Let us begin with a proline. It sits in a loop of our target, uridine kinase from Actinocatenispora, and the starting nanobody meets it with the aromatic rings of tyrosine and tryptophan. Every structure and binding effect you will meet here is a model's prediction, and none is an experimental finding.

Here is the target: MIVGLAGGPGAGKTTLAVALAGALGLPVLSLDGYLRARPRRVVVDGRRIPDRNDPDNVDVPAVLRDLAATGGAVVEGHLVLALPALRERCDLRLWLDVPADVRLARKMLRQGAEPDPPALADFARRYLGHGRERFERYVAPSSAHADAVVDGMLPLTAQLAAARAALTAGPDPLPR

And here is the starting nanobody: EVQLVESGGGLVQAGGSLRLSCVASGIIFPRFNMAWYRQPPGNERDWVATIEGGSTYYADSVKGRFTVSRDNAKNTLYLQMNSLEPEDTATYYCWDRNLRIWGQGTLVTVSS

Structure prediction before any mutation:
Amino acid sequence: MIVGLAGGPGAGKTTLAVALAGALGLPVLSLDGYLRARPRRVVVDGRRIPDRNDPDNVDVPAVLRDLAATGGAVVEGHLVLALPALRERCDLRLWLDVPADVRLARKMLRQGAEPDPPALADFARRYLGHGRERFERYVAPSSAHADAVVDGMLPLTAQLAAARAALTAGPDPLPR
Amino acid sequence: EVQLVESGGGLVQAGGSLRLSCVASGIIFPRFNMAWYRQPPGNERDWVATIEGGSTYYADSVKGRFTVSRDNAKNTLYLQMNSLEPEDTATYYCWDRNLRIWGQGTLVTVSS
Repeated sequence: MIVGLAGGPGAGKTTLAVALAGALGLPVLSLDGYLRARPRRVVVDGRRIPDRNDPDNVDVPAVLRDLAATGGAVVEGHLVLALPALRERCDLRLWLDVPADVRLARKMLRQGAEPDPPALADFARRYLGHGRERFERYVAPSSAHADAVVDGMLPLTAQLAAARAALTAGPDPLPR
Repeated sequence: EVQLVESGGGLVQAGGSLRLSCVASGIIFPRFNMAWYRQPPGNERDWVATIEGGSTYYADSVKGRFTVSRDNAKNTLYLQMNSLEPEDTATYYCWDRNLRIWGQGTLVTVSS
């Protein structure tokens, strides 16, 4: 069984993916770990960096090989539903819905707690100059491919309950 | 619950070697995005090494002496530390970027 879990950066996808995978006895695949070897780059705030928000930079063949090797997973990432070859493999496609201002605030708190946090101004410039535009271009429209929407403003236990309820009501019902 | 547990620290003489382990439990990621950090006594936590996908990266102070590797079957990250110097004395932590969690740390003491 393959469950796709998408949503904007800062929506809490990884937290929900870990909880859901634990309940289903499945591994978690995070698309953040699947950058193509020679990624297209973009200039953001004067720096050339890999464009991690470009669907063409996801190493989809590597994702599919790992899915075959594990026999199923919860696959999480902001681009999961933006990639036809990947979303078509999902038995269930979930969108974790969180308002943009809340996602931005959550991402600020998360990055501030990282070992090498970016300066606040650098975070803001990268969001305004790149991240917001890529979200609107590739990520937000991909929500149309979701089978169910999970309200990411709810506590995790309620989010997990909603995701599990969608499994029993999905297009191809799975054993309970 | 997901945990990272470091082990393999201890007292070693200068020029010696140690191998640190970081075991992830509770969930399996086929592709690690993990790092080693160290905190010398009375100092800030410094980056040591990173593994991201198939690539490894090292701080200049440890290049050629330290090697990071992983065993996916054991869900374990390793740090092989060779040619240890007293300046390498620190508590060593593993960090998982996907889960955004730290391990509890393992103390390495390098005596002269």

Numbering runs sequentially along each chain, with no antibody scheme. Our proline is target P115, and the rings belong to binder Y37 and W102 in the framework and W95 in CDR3. Elsewhere, binder V2 rests on target V18, binder R31 on target Y34, and binder R100 on target R110. Each candidate is built from the best design so far, the baseline, and judged against it.

## Candidate 1: N98L

N98L, a swap in CDR3, is predicted to improve binding. The asparagine only grazes target T14 and S30, whereas leucine settles against T14. A nonpolar side chain may make better use of that threonine's methyl group. This becomes our baseline.

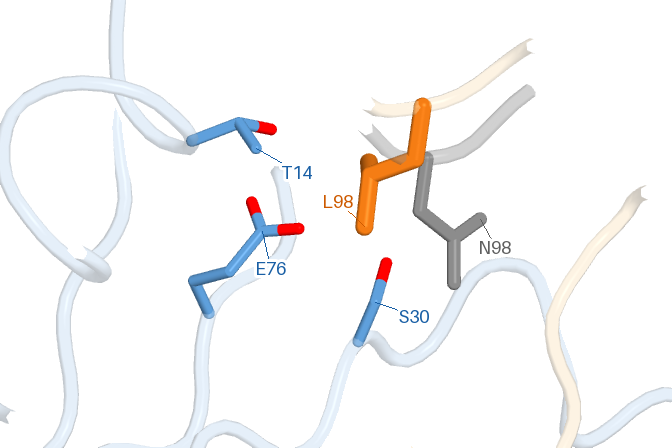
N98L beside target T14, S30 and E76, with the old side chain gray, the new one orange and target residues blue. Each close-up shows one of several predicted models, with close polar atoms joined by dashes; some don't hold up in repeat predictions, and the text doesn't count them.

## Candidate 2: P30V and L99R

Next come P30V in CDR1 and L99R in CDR3: predicted to be a worse binder. Proline touches target L29, and valine adds target P27, D66 and T70. Binder V30 and I28 also gain backbone hydrogen bonds to target V28, while position 99 stays marginal. These contacts do not explain the loss, and we keep the baseline.

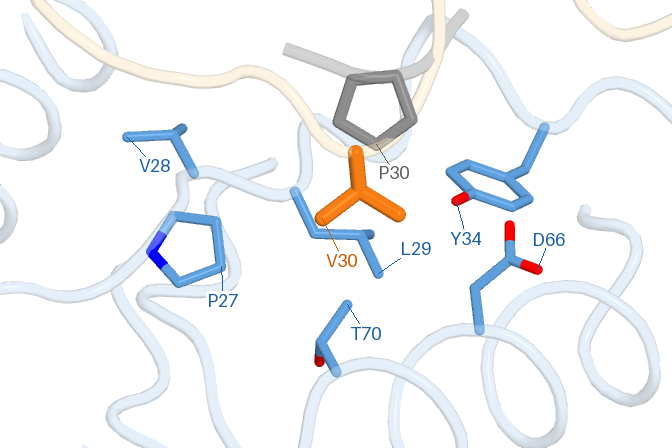
P30V with target P27, V28, L29, Y34, D66 and T70.

## Candidate 3: F29D and L99Y

If the binder takes F29D and L99Y, the complex is predicted to form far less readily. F29, in CDR1, normally lies against target V28, and L99 skims target T14 and V18. After the swaps, the binder cannot be placed reliably. Putting a charge beside a valine is a plausible cause, though the tyrosine may contribute. Neither swap stays.

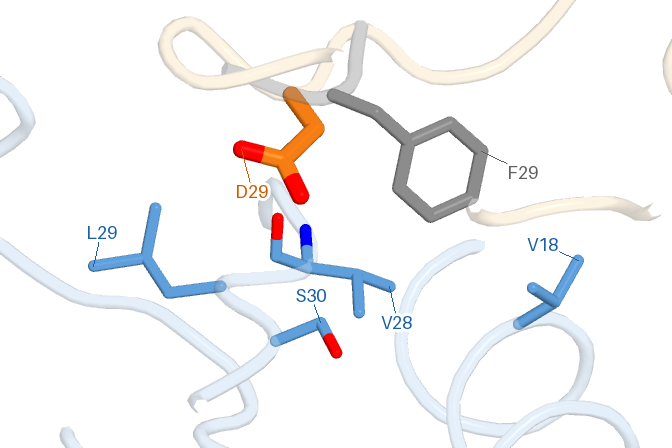
F29D with target V18, V28, L29 and S30.

## Candidate 4: G53A and R100Y

Introducing G53A in CDR2 and R100Y in CDR3 leaves predicted affinity about unchanged. Alanine reaches target L35, where glycine has no lasting partner. Tyrosine removes a positive charge from beside target R110, lies along R110, A113 and E114, and trades a salt bridge with E114 for a hydrogen bond. Binder R31 also loses its salt bridge to target D66. Gains and losses may cancel, and the baseline stands.

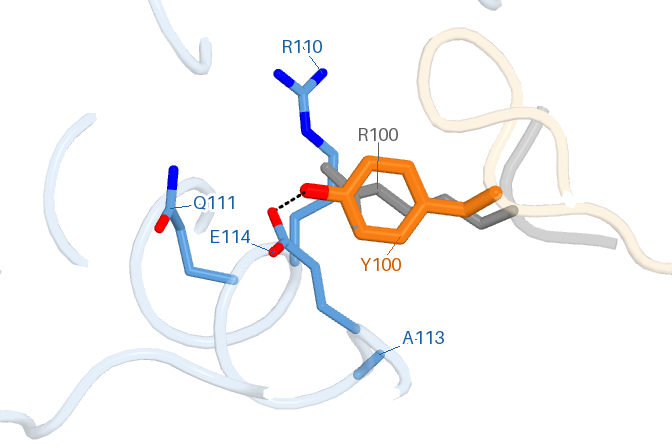
R100Y with target R110, Q111, A113 and E114.

## Candidate 5: I28P

Consider I28P, in CDR1. Relative to the baseline, predicted affinity is lowered. Isoleucine brushes target P27 and V28, and proline brushes only P27. So small a change explains little, but proline also restricts the backbone and lacks an amide hydrogen, which could matter beside a target strand. We keep isoleucine.

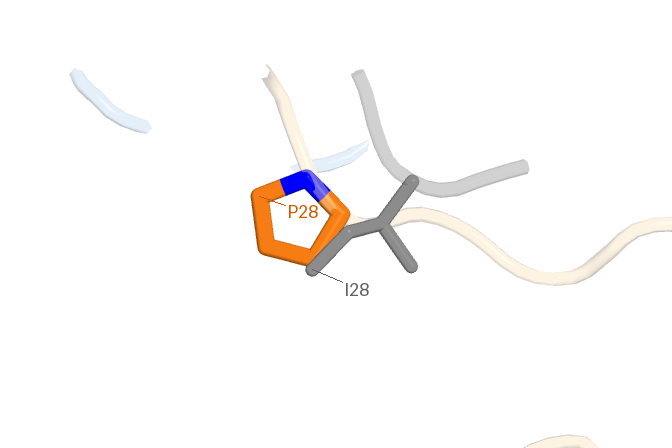
I28P, with no target residue near enough to be drawn.

## Candidate 6: P30I

P30I is expected to improve binding. Isoleucine keeps the contact with target L29 and extends to P27 and the helix residues D66 and T70. Binder I30 and I28 both form backbone hydrogen bonds with target V28. Binder F29 gains target S30, although binder E52 loses its salt bridge to target R52.

Replacing proline seems to let CDR1 pair with the target strand. Valine makes the same contacts in candidate 2, which casts suspicion on L99R without proving it responsible. P30I joins the baseline.

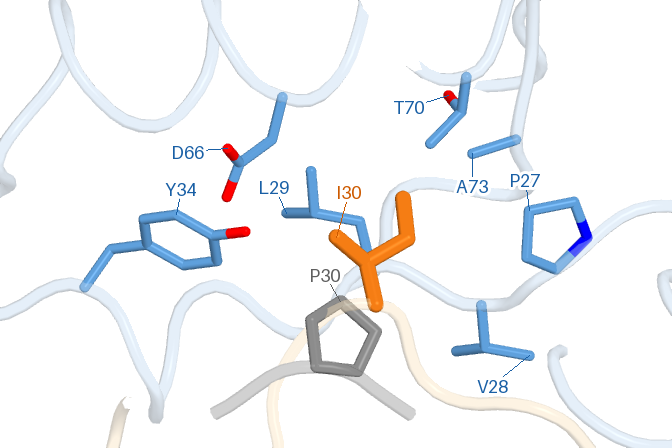
P30I with target residues including P27, V28, L29, D66 and T70.

## Candidate 7: I30F and R31L

Now I30F with R31L, both in CDR1: modelled as a worse binder. Phenylalanine retains target L29, D66 and T70 but loses P27 and the backbone bond to V28. Leucine gives up arginine's contact with target Y34 and its salt bridge to D66. The binder shifts, bringing its F32 onto target G33 and Y34 but breaking the backbone bond from its I28. Either swap could disturb the pairing, and both are dropped.

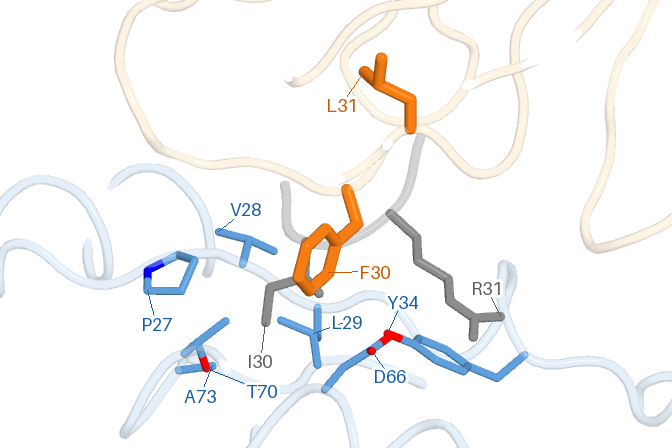
I30F and R31L with target residues including P27, V28, L29, Y34 and D66.

## Candidate 8: I30K

With I30K, the complex is expected to form far less readily. Lysine lies against target Y34 and D66, abandoning P27, L29, T70 and the backbone bond to V28. The binder moves, and its E52 regains the salt bridge to target R52. You might expect D66 to welcome a positive charge, but this patch appears to prefer a branched hydrocarbon. Isoleucine stays.

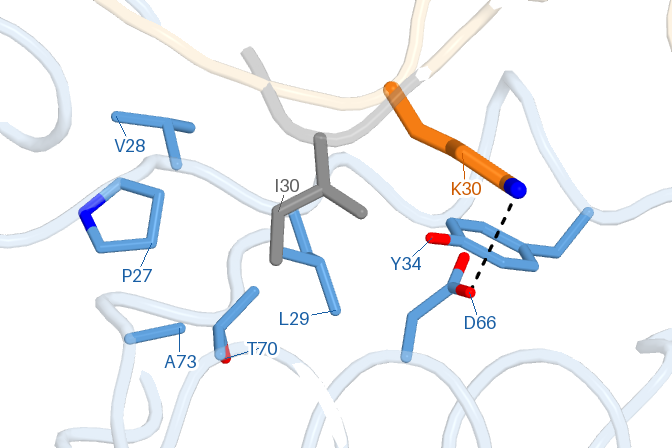
I30K with target residues including P27, L29, Y34, D66 and T70.

## Candidate 9: F29S and I30F

Introducing F29S and I30F sharply decreases predicted affinity. In the baseline, F29 covers target V18, V28 and S30, while I30 spans the strand and neighbouring helix. With both replaced, no dependable arrangement emerges. Lost nonpolar surface at one position and extra bulk at the next may both hurt. The baseline holds.

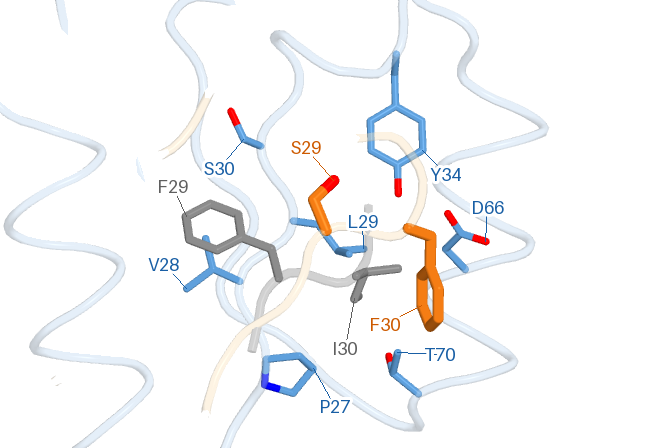
F29S and I30F with target residues including P27, V28, L29 and S30.

## Candidate 10: R31G and L98N

Consider R31G together with L98N, which undoes our first swap. Predicted affinity is greatly raised. Arginine sits against target Y34, bridged to D66 but near the like-charged R65. Glycine instead makes a backbone hydrogen bond to target G33. At position 98, leucine's contacts with target S30 and D32 give way to a hydrogen bond with S30.

CDR1 also resettles. Binder I30 gains a backbone bond to target S30, binder I27 reaches target A21, and binder F32 reaches target T14, while binder F29 loosens its hold. Glycine's flexibility may let the loop follow the target more closely, though we cannot divide the credit here. Both swaps enter the baseline.

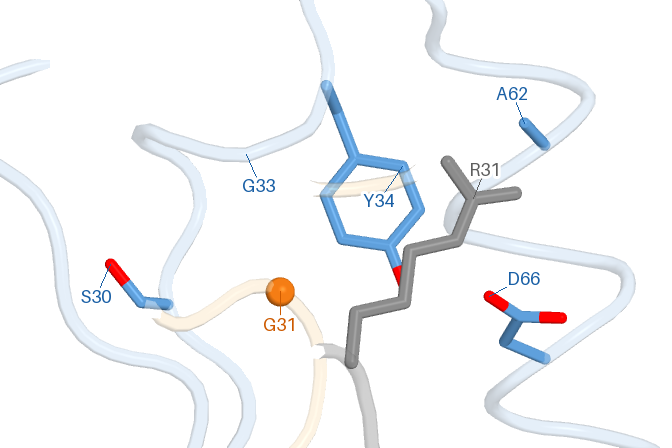
R31G with target S30, G33, Y34, A62 and D66.

## Candidate 11: F29W and R100E

F29W with R100E is predicted to impair binding severely. F29 now only skims target V18 and V28, and tryptophan manages just a light touch on V28. Glutamate keeps the contact with target R110 and adds a salt bridge to it. The contacts do not account for the result, though the larger ring may be hard to accommodate. We take neither swap.

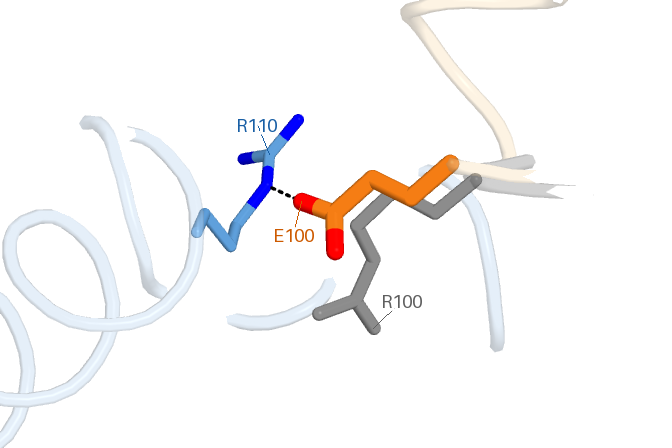
R100E beside target R110.

## Candidate 12: F29V and R100S

At the same positions, F29V and R100S: predicted to be a better binder. Valine just grazes target V28, and serine largely withdraws from target R110. Meanwhile binder I27 comes to rest on target V28. A smaller residue at 29 may make room for it, and serine may relieve repulsion between the arginines. We cannot separate the two swaps here, and we carry both forward.

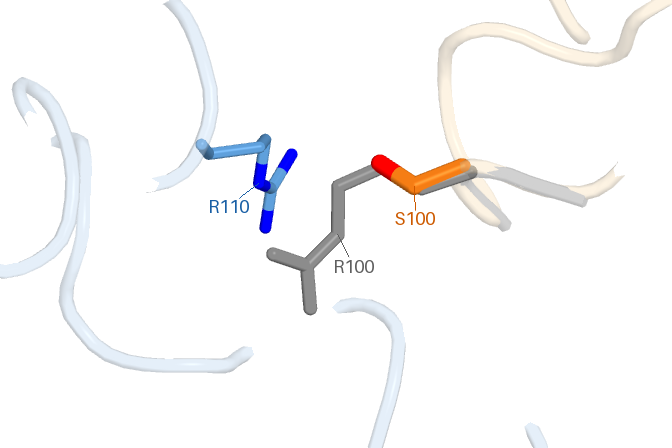
R100S beside target R110.

## Candidate 13: F32L and G53H

If the binder undergoes F32L in CDR1 and G53H in CDR2, the complex is predicted to form far less readily. Phenylalanine nestles against target T14, V28 and S30, and leucine holds none of them. Histidine turns glycine's fleeting contacts into a backbone bond with target G33 and contact with Y34. However, binder I27, I30 and N98 lose their links to target V28, P27 and D32, respectively. We set this pair aside.

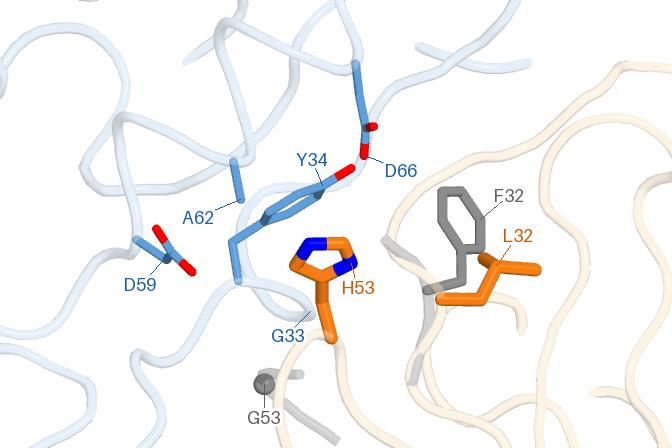
G53H and F32L, with the old binder laid onto the new pose, near target G33, Y34, D59, A62 and D66.

## Candidate 14: F32L

Introducing F32L alone greatly decreases predicted affinity. Again leucine lets go of target T14, V28 and S30, and binder V29 replaces binder I27 against target V28. So this swap is enough for a large loss without the histidine. The broad, flat ring presumably spans helix and strand in a way leucine cannot. Phenylalanine stays.

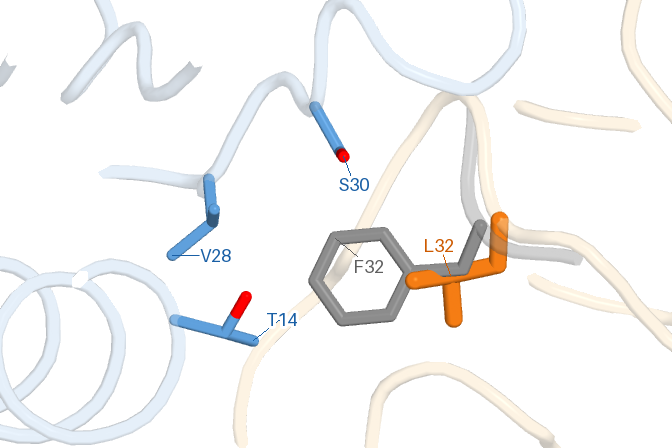
F32L with target T14, V28 and S30.

## Candidate 15: G31L

Consider G31L. Relative to the baseline, modelled affinity is much lower. The backbone bond to target G33 disappears, and leucine finds no stable partner. Binder I27 also leaves target A21 and V28, and binder I30 leaves target P27. This suggests that the loop needs glycine's small size or its unusual backbone freedom, and the baseline keeps it.

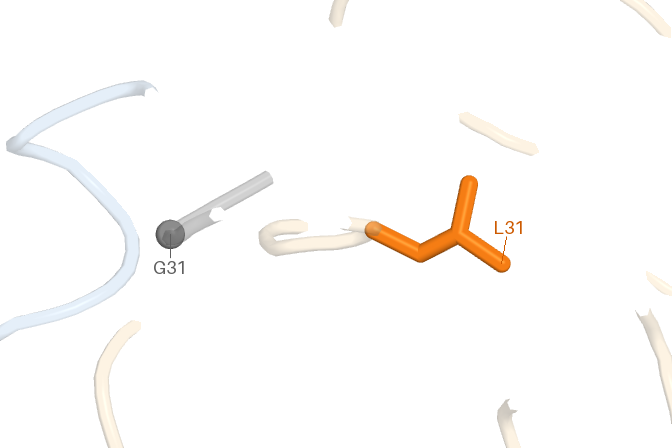
G31L, with the old binder laid onto the new pose and no target residue close enough to be drawn.

## Candidate 16: G31S and N33K

Take G31S with N33K, both in CDR1: expected to be a much worse binder. Serine lacks the backbone bond to target G33, and lysine loses asparagine's faint contacts with target D32 and G33. Binder I30 slips off target L29, and binder F32 off target T14 and V28. Even a small side chain at 31 may be too much, although lysine could share the blame. Neither is kept.

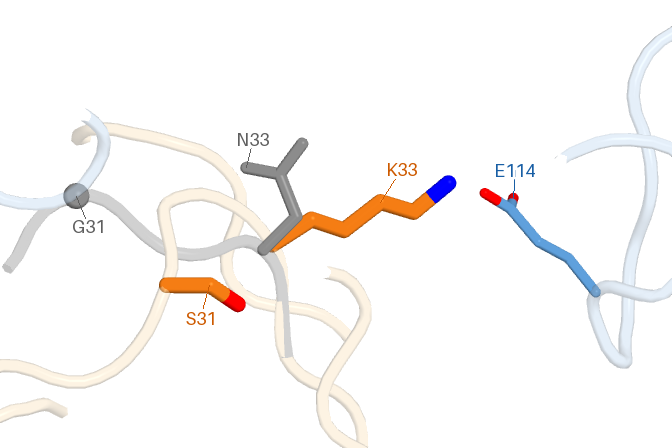
G31S and N33K, with the old binder laid onto the new pose and target E114 drawn.

## What this target wants

The best design overall is candidate 12, which differs from the start by F29V, P30I, R31G and R100S. It is predicted to bind far better than the starting nanobody, and its interface is modelled with confidence.

Here is its sequence: EVQLVESGGGLVQAGGSLRLSCVASGIIVIGFNMAWYRQPPGNERDWVATIEGGSTYYADSVKGRFTVSRDNAKNTLYLQMNSLEPEDTATYYCWDRNLSIWGQGTLVTVSS

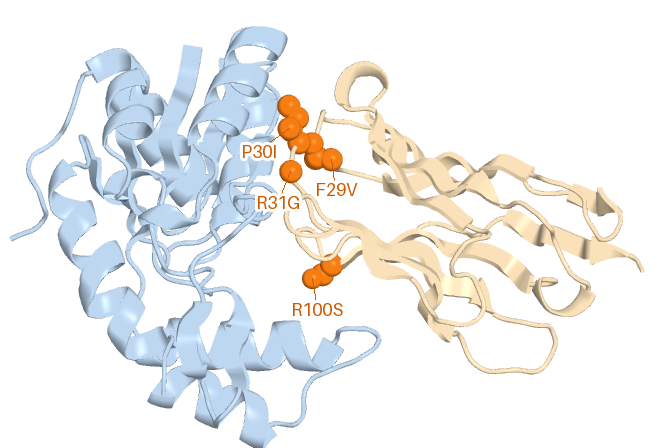
The whole final complex, with the target pale blue, the binder pale orange and side chains that differ from the start as orange spheres.

The predictions favor a CDR1 that lays its backbone along the target's. Binder I28 bonds to target V28, binder I30 to target V28 and S30, and binder G31, along with G54 of CDR2, to target G33. The side chains that suit this arrangement are isoleucine at 27 and 30, glycine at 31 and an aromatic phenylalanine at 32. A modest nonpolar residue at 29 and a small neutral one at 100 are favored as a pair.

Beyond that loop, binder N98 offers hydrogen bonds to target S30 and D32, and binder R97 forms a salt bridge with target E114. The binder's Y37, W95 and W102 still surround our proline, P115, though no swap tests them.

The predictions argue against proline at binder position 28, lysine at 30, and leucine at 31 or 32. With less certainty, since these swaps come in pairs, they also disfavor phenylalanine at 30 and a polar or very bulky residue at 29. Above all, they favor preserving the backbone pairing and its nonpolar support, whose loss an added salt bridge elsewhere does not repay.